Minibinder design against the phenylacetic acid degradation protein PaaD

Target, PaaD from Cytophagales (possibly a single domain): MNTDNNPYASLLGIEVVEVSAGMARVKTRVAPQHTNHLGYTHGGFLYSVADYAFELASNSHGIDAVGLTTSMEFHRPSTVGTALEAVAREIHLGKNIATYHIEVMAENKRIASFTGTVYRKS

Starting binder, 91 residues: KKKKKKSRVIIESPGGDSANTQLLLKKARKYFRALYNYKEAKKRGASKEEIKRLKKAVKKAKREYKELAKKLEGKGFKIEMTFEEEEEEED

Predicted complex (target, then binder):
Amino acid sequence: MNTDNNPYASLLGIEVVEVSAGMARVKTRVAPQHTNHLGYTHGGFLYSVADYAFELASNSHGIDAVGLTTSMEFHRPSTVGTALEAVAREIHLGKNIATYHIEVMAENKRIASFTGTVYRKS
Amino acid sequence: KKKKKKSRVIIESPGGDSANTQLLLKKARKYFRALYNYKEAKKRGASKEEIKRLKKAVKKAKREYKELAKKLEGKGFKIEMTFEEEEEEED
């Protein structure tokens, strides 16, 4: 059934919008189960949104790529009902190492930034 | 505009049908892999026989993607597909 893709992103309700070489766009809407005890969007959910875009973009070249390192900065809070969009863009593409930057946005407001490096099984 | 077009998939699924979306992405990934193998073989100067075999694999993966996409559009998916142009040597 759901065998080759990111079943965790599917569980979280993160939808794919676009995938192209070195780029991916995903979207979601913050639901009550995505929030912390203060009612703000959980950092782990934000990480998962960015991470899915990262996975799609880094695996868009036909080579399996696995995450090596990631870092994330949280700039603004968000709450239930917020529509989030994450866009991954390729910064560097080498034979075995590639780097991506992902921004998680609510409309024009930056919610979080994410940088990730993958190992490409070339 | 430049002639270089990147392969691209845009998906809108009815009611958030995650399972069928993931199947479509699996087919897209197979196409991207076949295309990568074909391009790399051309770049390294592989034999004409290997290049022809890899081109057939690209065509097969593209066909399988299109078949699934057509089936899913019959179920209410809205799918936009852009494929890279293949070399003139393709069959």
């Amino acid at each position: 059934m759901n065998t080759d893709n990111n079943p965790y992103a599917s569980l979280l309700g993160i939808e794919v919008v676009e995938v192209s070489a070195g780029m991916a766009r995903v979207k979601t809407r913050v639901a009550p189960q995505h929030t912390n005890h203060l009612g703000y969007t959980h950092g782990g959910f934000l990480y998962s949104v960015a991470d899915y875009a990262f996975e799609l973009a880094s695996n868009s070249h036909g080579i399996d790529a696995v995450g090596l390192t990631t870092s994330m900065e949280f700039h603004r809070p968000s709450t239930v009902g917020t529509a989030l969009e994450a866009v991954a863009r390729e910064i560097h593409l080498g034979k075995n190492i590639a780097t991506y930057h992902i921004e998680v946005m609510a409309e024009n407001k930056r919610i979080a930034s994410f940088t990730g490096t993958v190992y490409r099984k070339s | 505009k430049k002639k270089k077009k990147k392969s691209r998939v845009i998906i809108e699924s009815p009611g958030g049908d995650s399972a069928n979306t993931q199947l479509l992405l699996k087919k897209a990934r197979k196409y991207f892999r076949a295309l990568y193998n074909y391009k790399e073989a051309k770049k390294r100067g592989a034999s004409k026989e290997e290049i022809k075999r890899l081109k057939k694999a690209v065509k097969k993966a593209k066909r399988e993607y299109k078949e699934l996409a057509k089936k899913l559009e019959g179920k209410g998916f809205k799918i936009e597909m852009t494929f890279e142009e293949e070399e003139e040597e393709e069959d």

The site comprised the target's N-terminal segment, a strand from Glu15 to Ser20, helical residues including Tyr52 and Leu56, and a loop from Ser60 to Asp64. At the start, the binder's first strand lay along the target strand, with a backbone hydrogen bond from Val9 to target Val19 and a salt bridge from Arg8 to target Glu18. The binder's first helix stretched from target Ser10 to target Asp64. All structures and outcomes here were computed, not measured. Each round mutated the template, meaning the best design up to that point.

Round 1. K6Y/I11F/L25K/R33N was predicted to weaken binding, and the starting design remained the template. Lys6 had packed on target Ala21, Ile11 had grazed target Val16 and Val17, Leu25 had packed on target Val16, and Arg33 had met target Gly62 and paired with target Asp64. The variant could not be placed reliably. Putting charge against a valine and removing it beside an aspartate were both plausible costs.

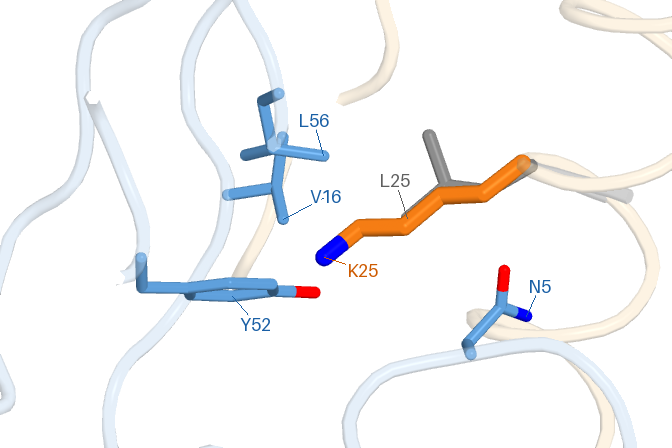
L25K, with the variant laid onto the earlier pose, near target Asn5, Val16, Tyr52 and Leu56 (old side chain gray, new one orange, target residues blue). Throughout, dashed lines are the polar contacts of just the one model drawn; the text follows the consensus of the predictions, so the two can differ.

Round 2. S18I left predicted binding about the same and was not kept. Isoleucine lacks the hydroxyl with which helix residue Ser18 could hydrogen-bond to target Ser10. The binding mode was too uncertain to show what replaced that bond.

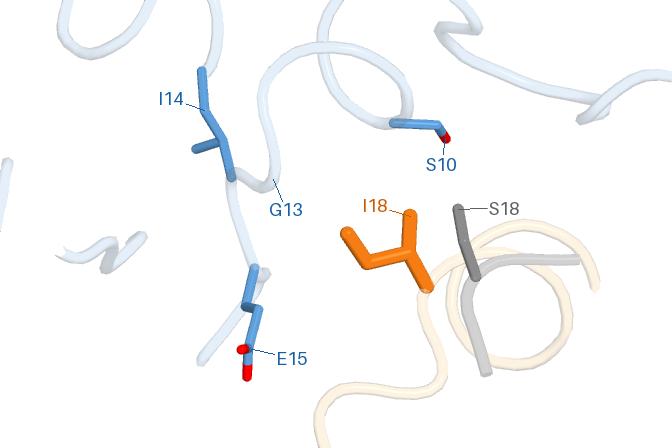
S18I beside target Ser10, Gly13, Ile14 and Glu15.

Round 3. L23K made little difference to the predicted stability of the complex, so the template stood. Leu23, in the helix, had only brushed target Met1, and lysine found no lasting partner, consistent with a peripheral position. Farther along, binder Tyr36 gained packing on target Gly62.

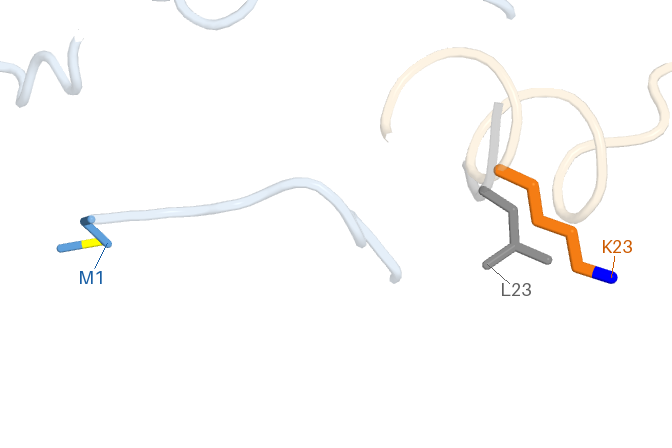
L23K near target Met1.

Round 4. L25R was predicted to destabilize the complex and was dropped. It replaced the leucine resting on target Val16 with a long, charged side chain, and no dependable pose emerged. Together with the Lys25 variant, this suggested that the spot suited a nonpolar residue.

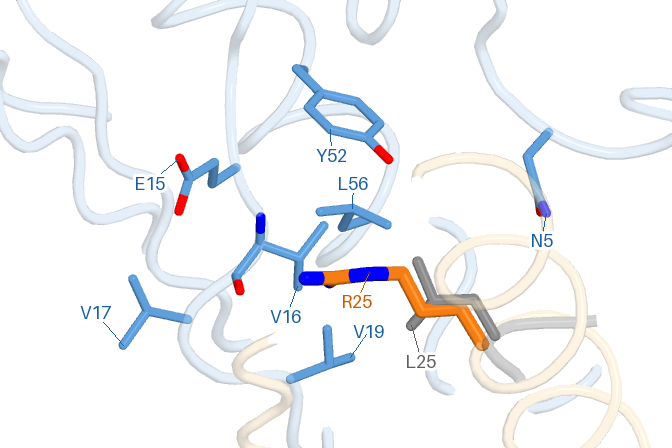
L25R, with the variant laid onto the earlier pose, near target Asn5, Val16, Val19, Tyr52 and Leu56.

Round 5. S7N was predicted to strengthen binding and gave a new template. Ser7, in the loop before the first strand, had lightly touched target Val19, Ser20 and Ala21. Asn7 formed a backbone hydrogen bond with target Ala21, so it may have helped by favoring a loop shape that extended the strand pairing. Binder Arg29 also gained a salt bridge to target Glu55, and Tyr36 packed on target Gly62.

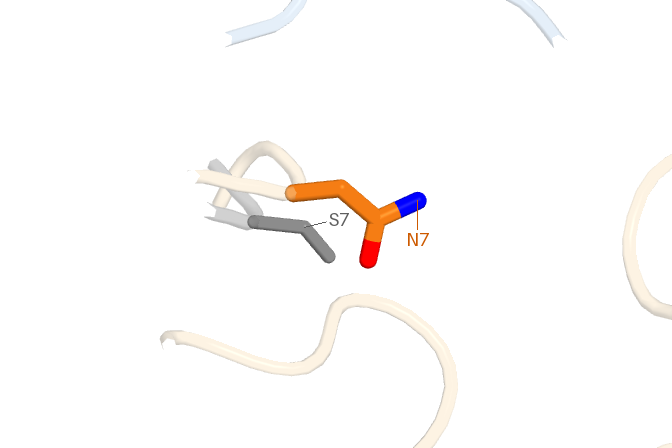
S7N, with no target residue close enough to be drawn.

Round 6. S18I/L23K/L25V was predicted to stabilize the complex greatly, and all three mutations were carried forward. Ile18 traded the serine's hydrogen bond for packing on target Ser10, Gly13 and Glu15. Val25 kept the contact with target Val16, while position 23 still had no steady partner. Binder Gln22 and Phe32 gained packing on target Asn6 and Ser60, respectively. S18I and L23K had each been neutral on the starting design, so the gain could have come from Val25, from the combination, or from having Asn7 in place.

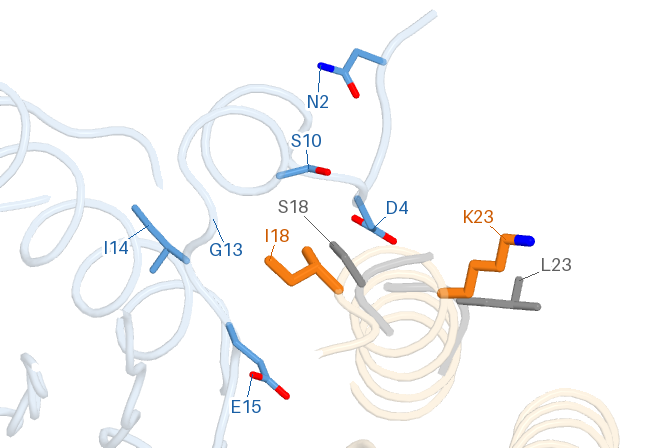
S18I and L23K with target Asn2, Asp4, Ser10, Gly13, Ile14 and Glu15.

Round 7. G16S was predicted to strengthen binding and joined the template. Gly16, in the loop leading into the helix, had scarcely reached target Glu15, whereas Ser16 hydrogen-bonded to it. A small hydroxyl suits a carboxylate, and replacing glycine may also have steadied the loop.

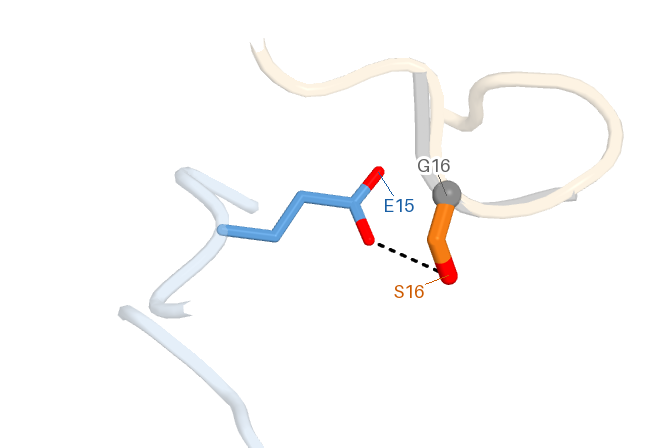
G16S beside target Glu15.

Round 8. V9N/I11M/I18V/K26H was predicted to weaken binding sharply and was discarded. In the template, Val9 and Ile11 made backbone hydrogen bonds to target Val19 and Val17, Ile18 covered the patch around target Gly13, and Lys26 packed on target Asp4. The variant had no trustworthy pose. Losing the β-branched residues, which favor strands, may have loosened the pairing, but no mutation was isolated.

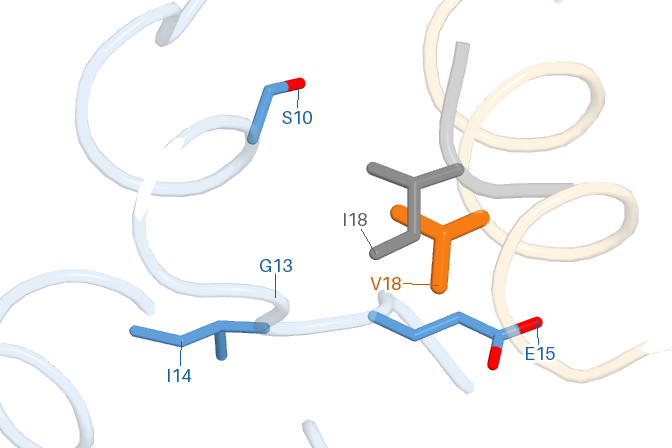
I18V, with the variant laid onto the earlier pose, near target Ser10, Gly13, Ile14 and Glu15.

Round 9. N7I/V9Y/I11F was predicted to destabilize the complex severely, leaving the template unchanged. Ile7 lost the backbone bond to target Ala21. Tyr9 preserved the one to target Val19, but Phe11 packed on target Val16 instead of bonding to Val17. Binder Arg29 and Arg33 also lost their salt bridges to target Asp4. New helix contacts with target Asn5 apparently did not offset these losses and the shorter pairing.

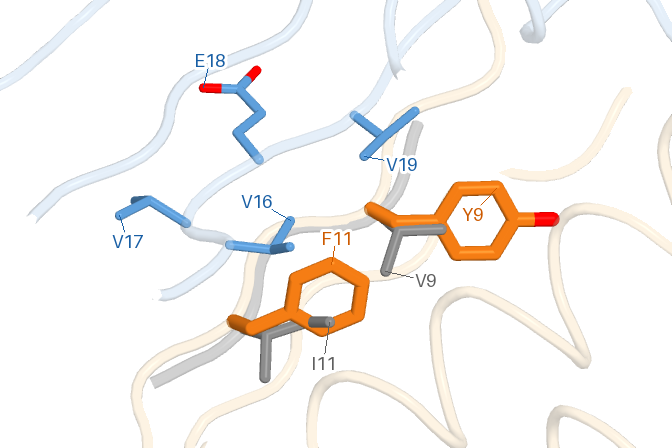
V9Y and I11F along target Val16, Val17, Glu18 and Val19.

Round 10. R8K was predicted to weaken binding and was set aside. Lysine kept the strand's packing on target Ser20 but lost the salt bridge to target Glu18, perhaps because it is shorter than arginine and offers fewer hydrogen-bond donors. Binder Arg29 also let go of target Asp4.

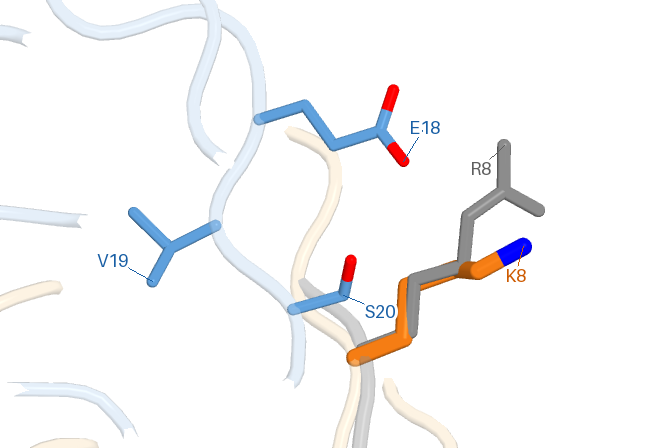
R8K beside target Glu18, Val19 and Ser20.

Round 11. R8K/R29L/Y36N/E89D was predicted to stabilize the complex and became the template. Lys8 again lacked the bridge to target Glu18. Leu29 gave up the arginine's salt bridges to target Asp4 and Glu55, and sat loosely near target Asn5, Val19, Leu56 and Asn59. Asn36 held target Gly62 but not Ile63, and position 89 stayed clear of the target. Binder Arg33 lost target Asp4, while Gln22 gained packing on target Asp4 and Ser10 and a hydrogen bond to the target's Asn5 backbone. Since R8K alone had been unfavorable, the other mutations presumably compensated, perhaps by seating the helix better.

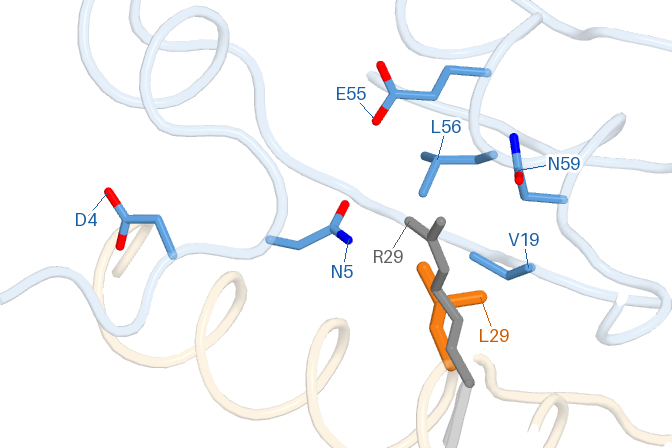
R29L among target Asp4, Asn5, Val19, Glu55, Leu56 and Asn59.

Round 12. V9K/S16H/K26N was predicted to weaken binding drastically and was not adopted. Lys9 lost the backbone bond to target Val19, and His16 lost the hydrogen bond to target Glu15. Lys26 had bonded to the backbone of target Asn2 and packed on Thr3 and Asn5 of the target, whereas Asn26 bonded only to that threonine's backbone. The binder shifted: Lys6, Lys8 and Ile10 lost their packing, and Phe32 moved onto target Val19 and Ser20, suggesting that the strand pairing had given way.

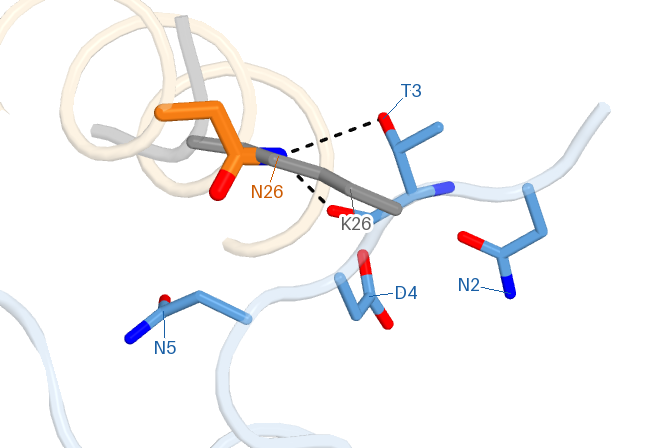
K26N beside target Asn2, Thr3, Asp4 and Asn5.

Round 13. R33K/E85D was predicted to strengthen binding, and both mutations entered the template. Lys33 retained the salt bridge to target Asp64 and added packing on target Gly62. Position 85 had no steady contact before or after, which made the lysine the likelier contributor, although it was not tested alone.

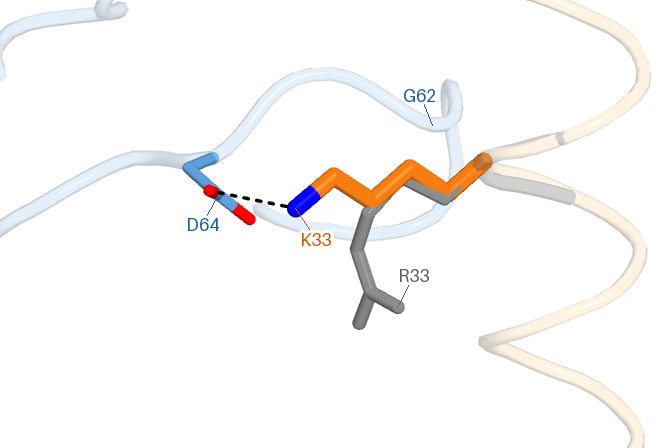
R33K with target Gly62 and Asp64.

Round 14. D17Q/I18L was predicted to destabilize the complex substantially and was rejected. Gln17 lost the aspartate's faint loop contact with target Glu15, and Leu18 packed on target Gly13 and Glu15 but no longer on Ser10. The hydrogen bonds from binder Ser16 to target Glu15 and from Asn7 to target Ala21 also disappeared. Either mutation could have unsettled the start of the helix.

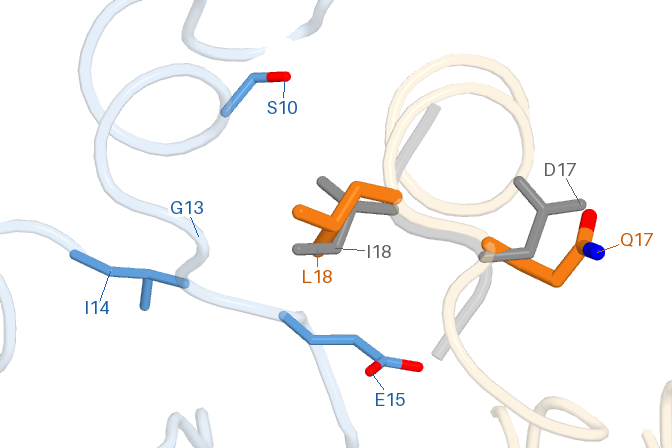
I18L and D17Q near target Ser10, Gly13, Ile14 and Glu15.

Round 15. N36L was predicted to weaken binding markedly, so Asn36 stayed. In this template the asparagine packed on target Gly62 and Ile63, and leucine did likewise, so local contacts did not explain the result. Elsewhere, binder Val9, Gln22 and Val25 lost packing on target Val19, Asp4 and Asn5, respectively, while Gln22 gained target Asn6.

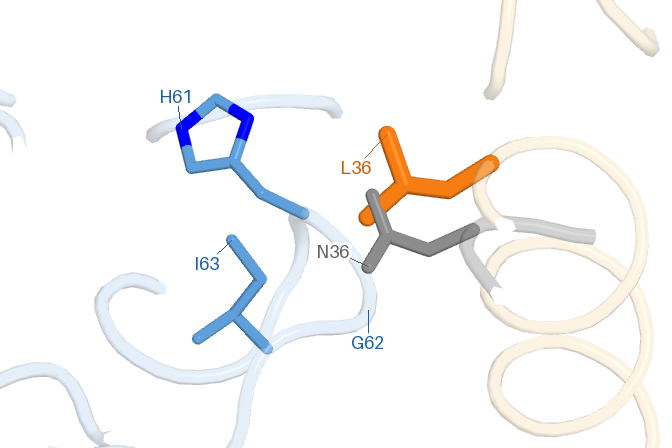
N36L against target His61, Gly62 and Ile63.

Round 16. I18M was predicted to destabilize the complex and was not retained. Methionine kept target Gly13 and Glu15 and reached Ile14, but like leucine it left target Ser10. Binder Thr21 also lost its packing on target Val16. Isoleucine's compact, branched shape probably fitted this patch better than a flexible chain.

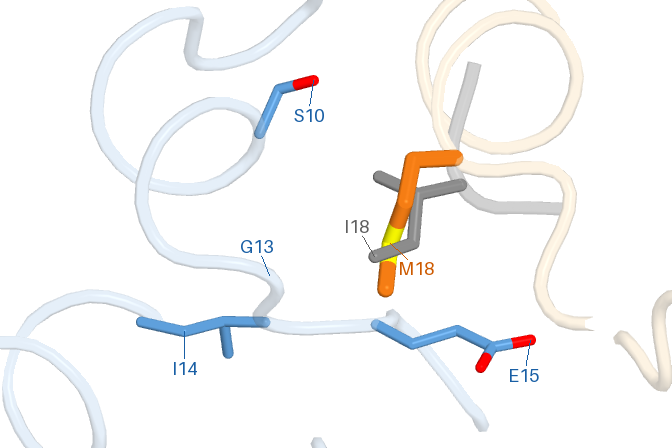
I18M over target Ser10, Gly13, Ile14 and Glu15.

Round 17. N7H/L29F/F32Y was predicted to weaken binding considerably, and the template was kept. The mutations replaced the asparagine bonded to target Ala21, enlarged the loosely seated Leu29, and added a hydroxyl to the ring on target Ser60. With the pose unresolved, the contacts could not identify a cause.

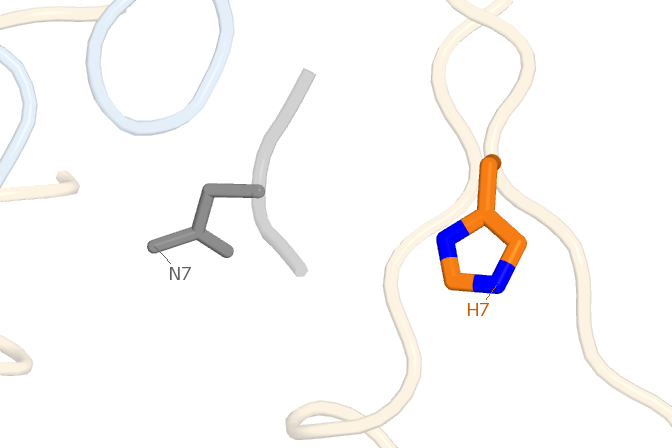
N7H, with the variant laid onto the earlier pose and no target residue close enough to be drawn.

Round 18. I18M/K23Q/L29F/F32Y was predicted to destabilize the complex and was not taken forward. Met18 again missed target Ser10, and Gln23 exchanged the lysine's packing on target Thr3 for a hydrogen bond to its backbone. Phe29 packed on target Val19, Leu56 and Asn59, and Tyr32 stayed on target Ser60. Binder Gln22 gained a hydrogen bond to target Ser10, but Val9, Val25 and Lys26 each lost some packing. I18M had been unfavorable alone, so the aromatic residues were not necessarily responsible.

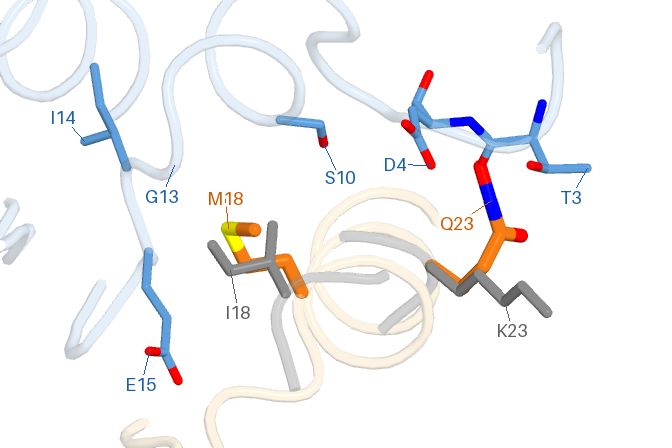
I18M and K23Q with target Thr3, Asp4, Ser10, Gly13, Ile14 and Glu15.

The best design came from round 13 and carried S7N/R8K/G16S/S18I/L23K/L25V/R29L/R33K/Y36N/E85D/E89D. It was predicted to bind far more strongly than the starting design, with a confidently modelled interface.

Final binder: KKKKKKNKVIIESPGSDIANTQKLVKKALKYFKALNNYKEAKKRGASKEEIKRLKKAVKKAKREYKELAKKLEGKGFKIEMTFEDEEEDED

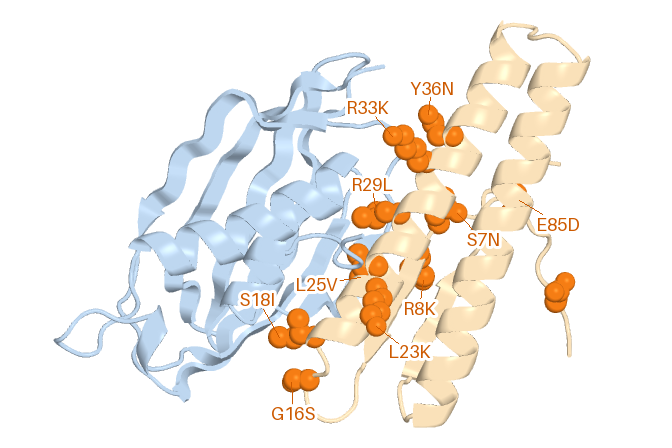
The whole final complex, with the target in pale blue, the binder in pale orange and side chains that differ from the start as orange spheres.

The predictions favored a binder that paired its backbone with the target's strand, through Asn7, Val9 and Ile11 opposite target Ala21, Val19 and Val17. They also favored small hydrogen-bond donors at target Glu15, supplied by Ser13 and Ser16. Along the helix, the favored arrangement placed Ile18 on the patch around target Gly13 and a compact nonpolar Val25 on target Val16. Long polar side chains, Gln22 and Lys26, engaged the target's N-terminal backbone, with Gln22 also bonding to target Tyr52. At the far loop, Phe32 rested on target Ser60, a positive Lys33 paired with target Asp64, and Asn36 met target Gly62 and Ile63.

Single mutations argued against arginine at binder position 25, methionine at 18 and leucine at 36. They also favored arginine over lysine at 8, although the best design carried lysine. Every variant that replaced Asn7, Val9 or Ile11 had weaker predicted binding, though always alongside other mutations. Salt bridges to target Asp4, Glu18 and Glu55 appeared dispensable, and the predictions favored preserving the strand pairing and the close fit of the helix.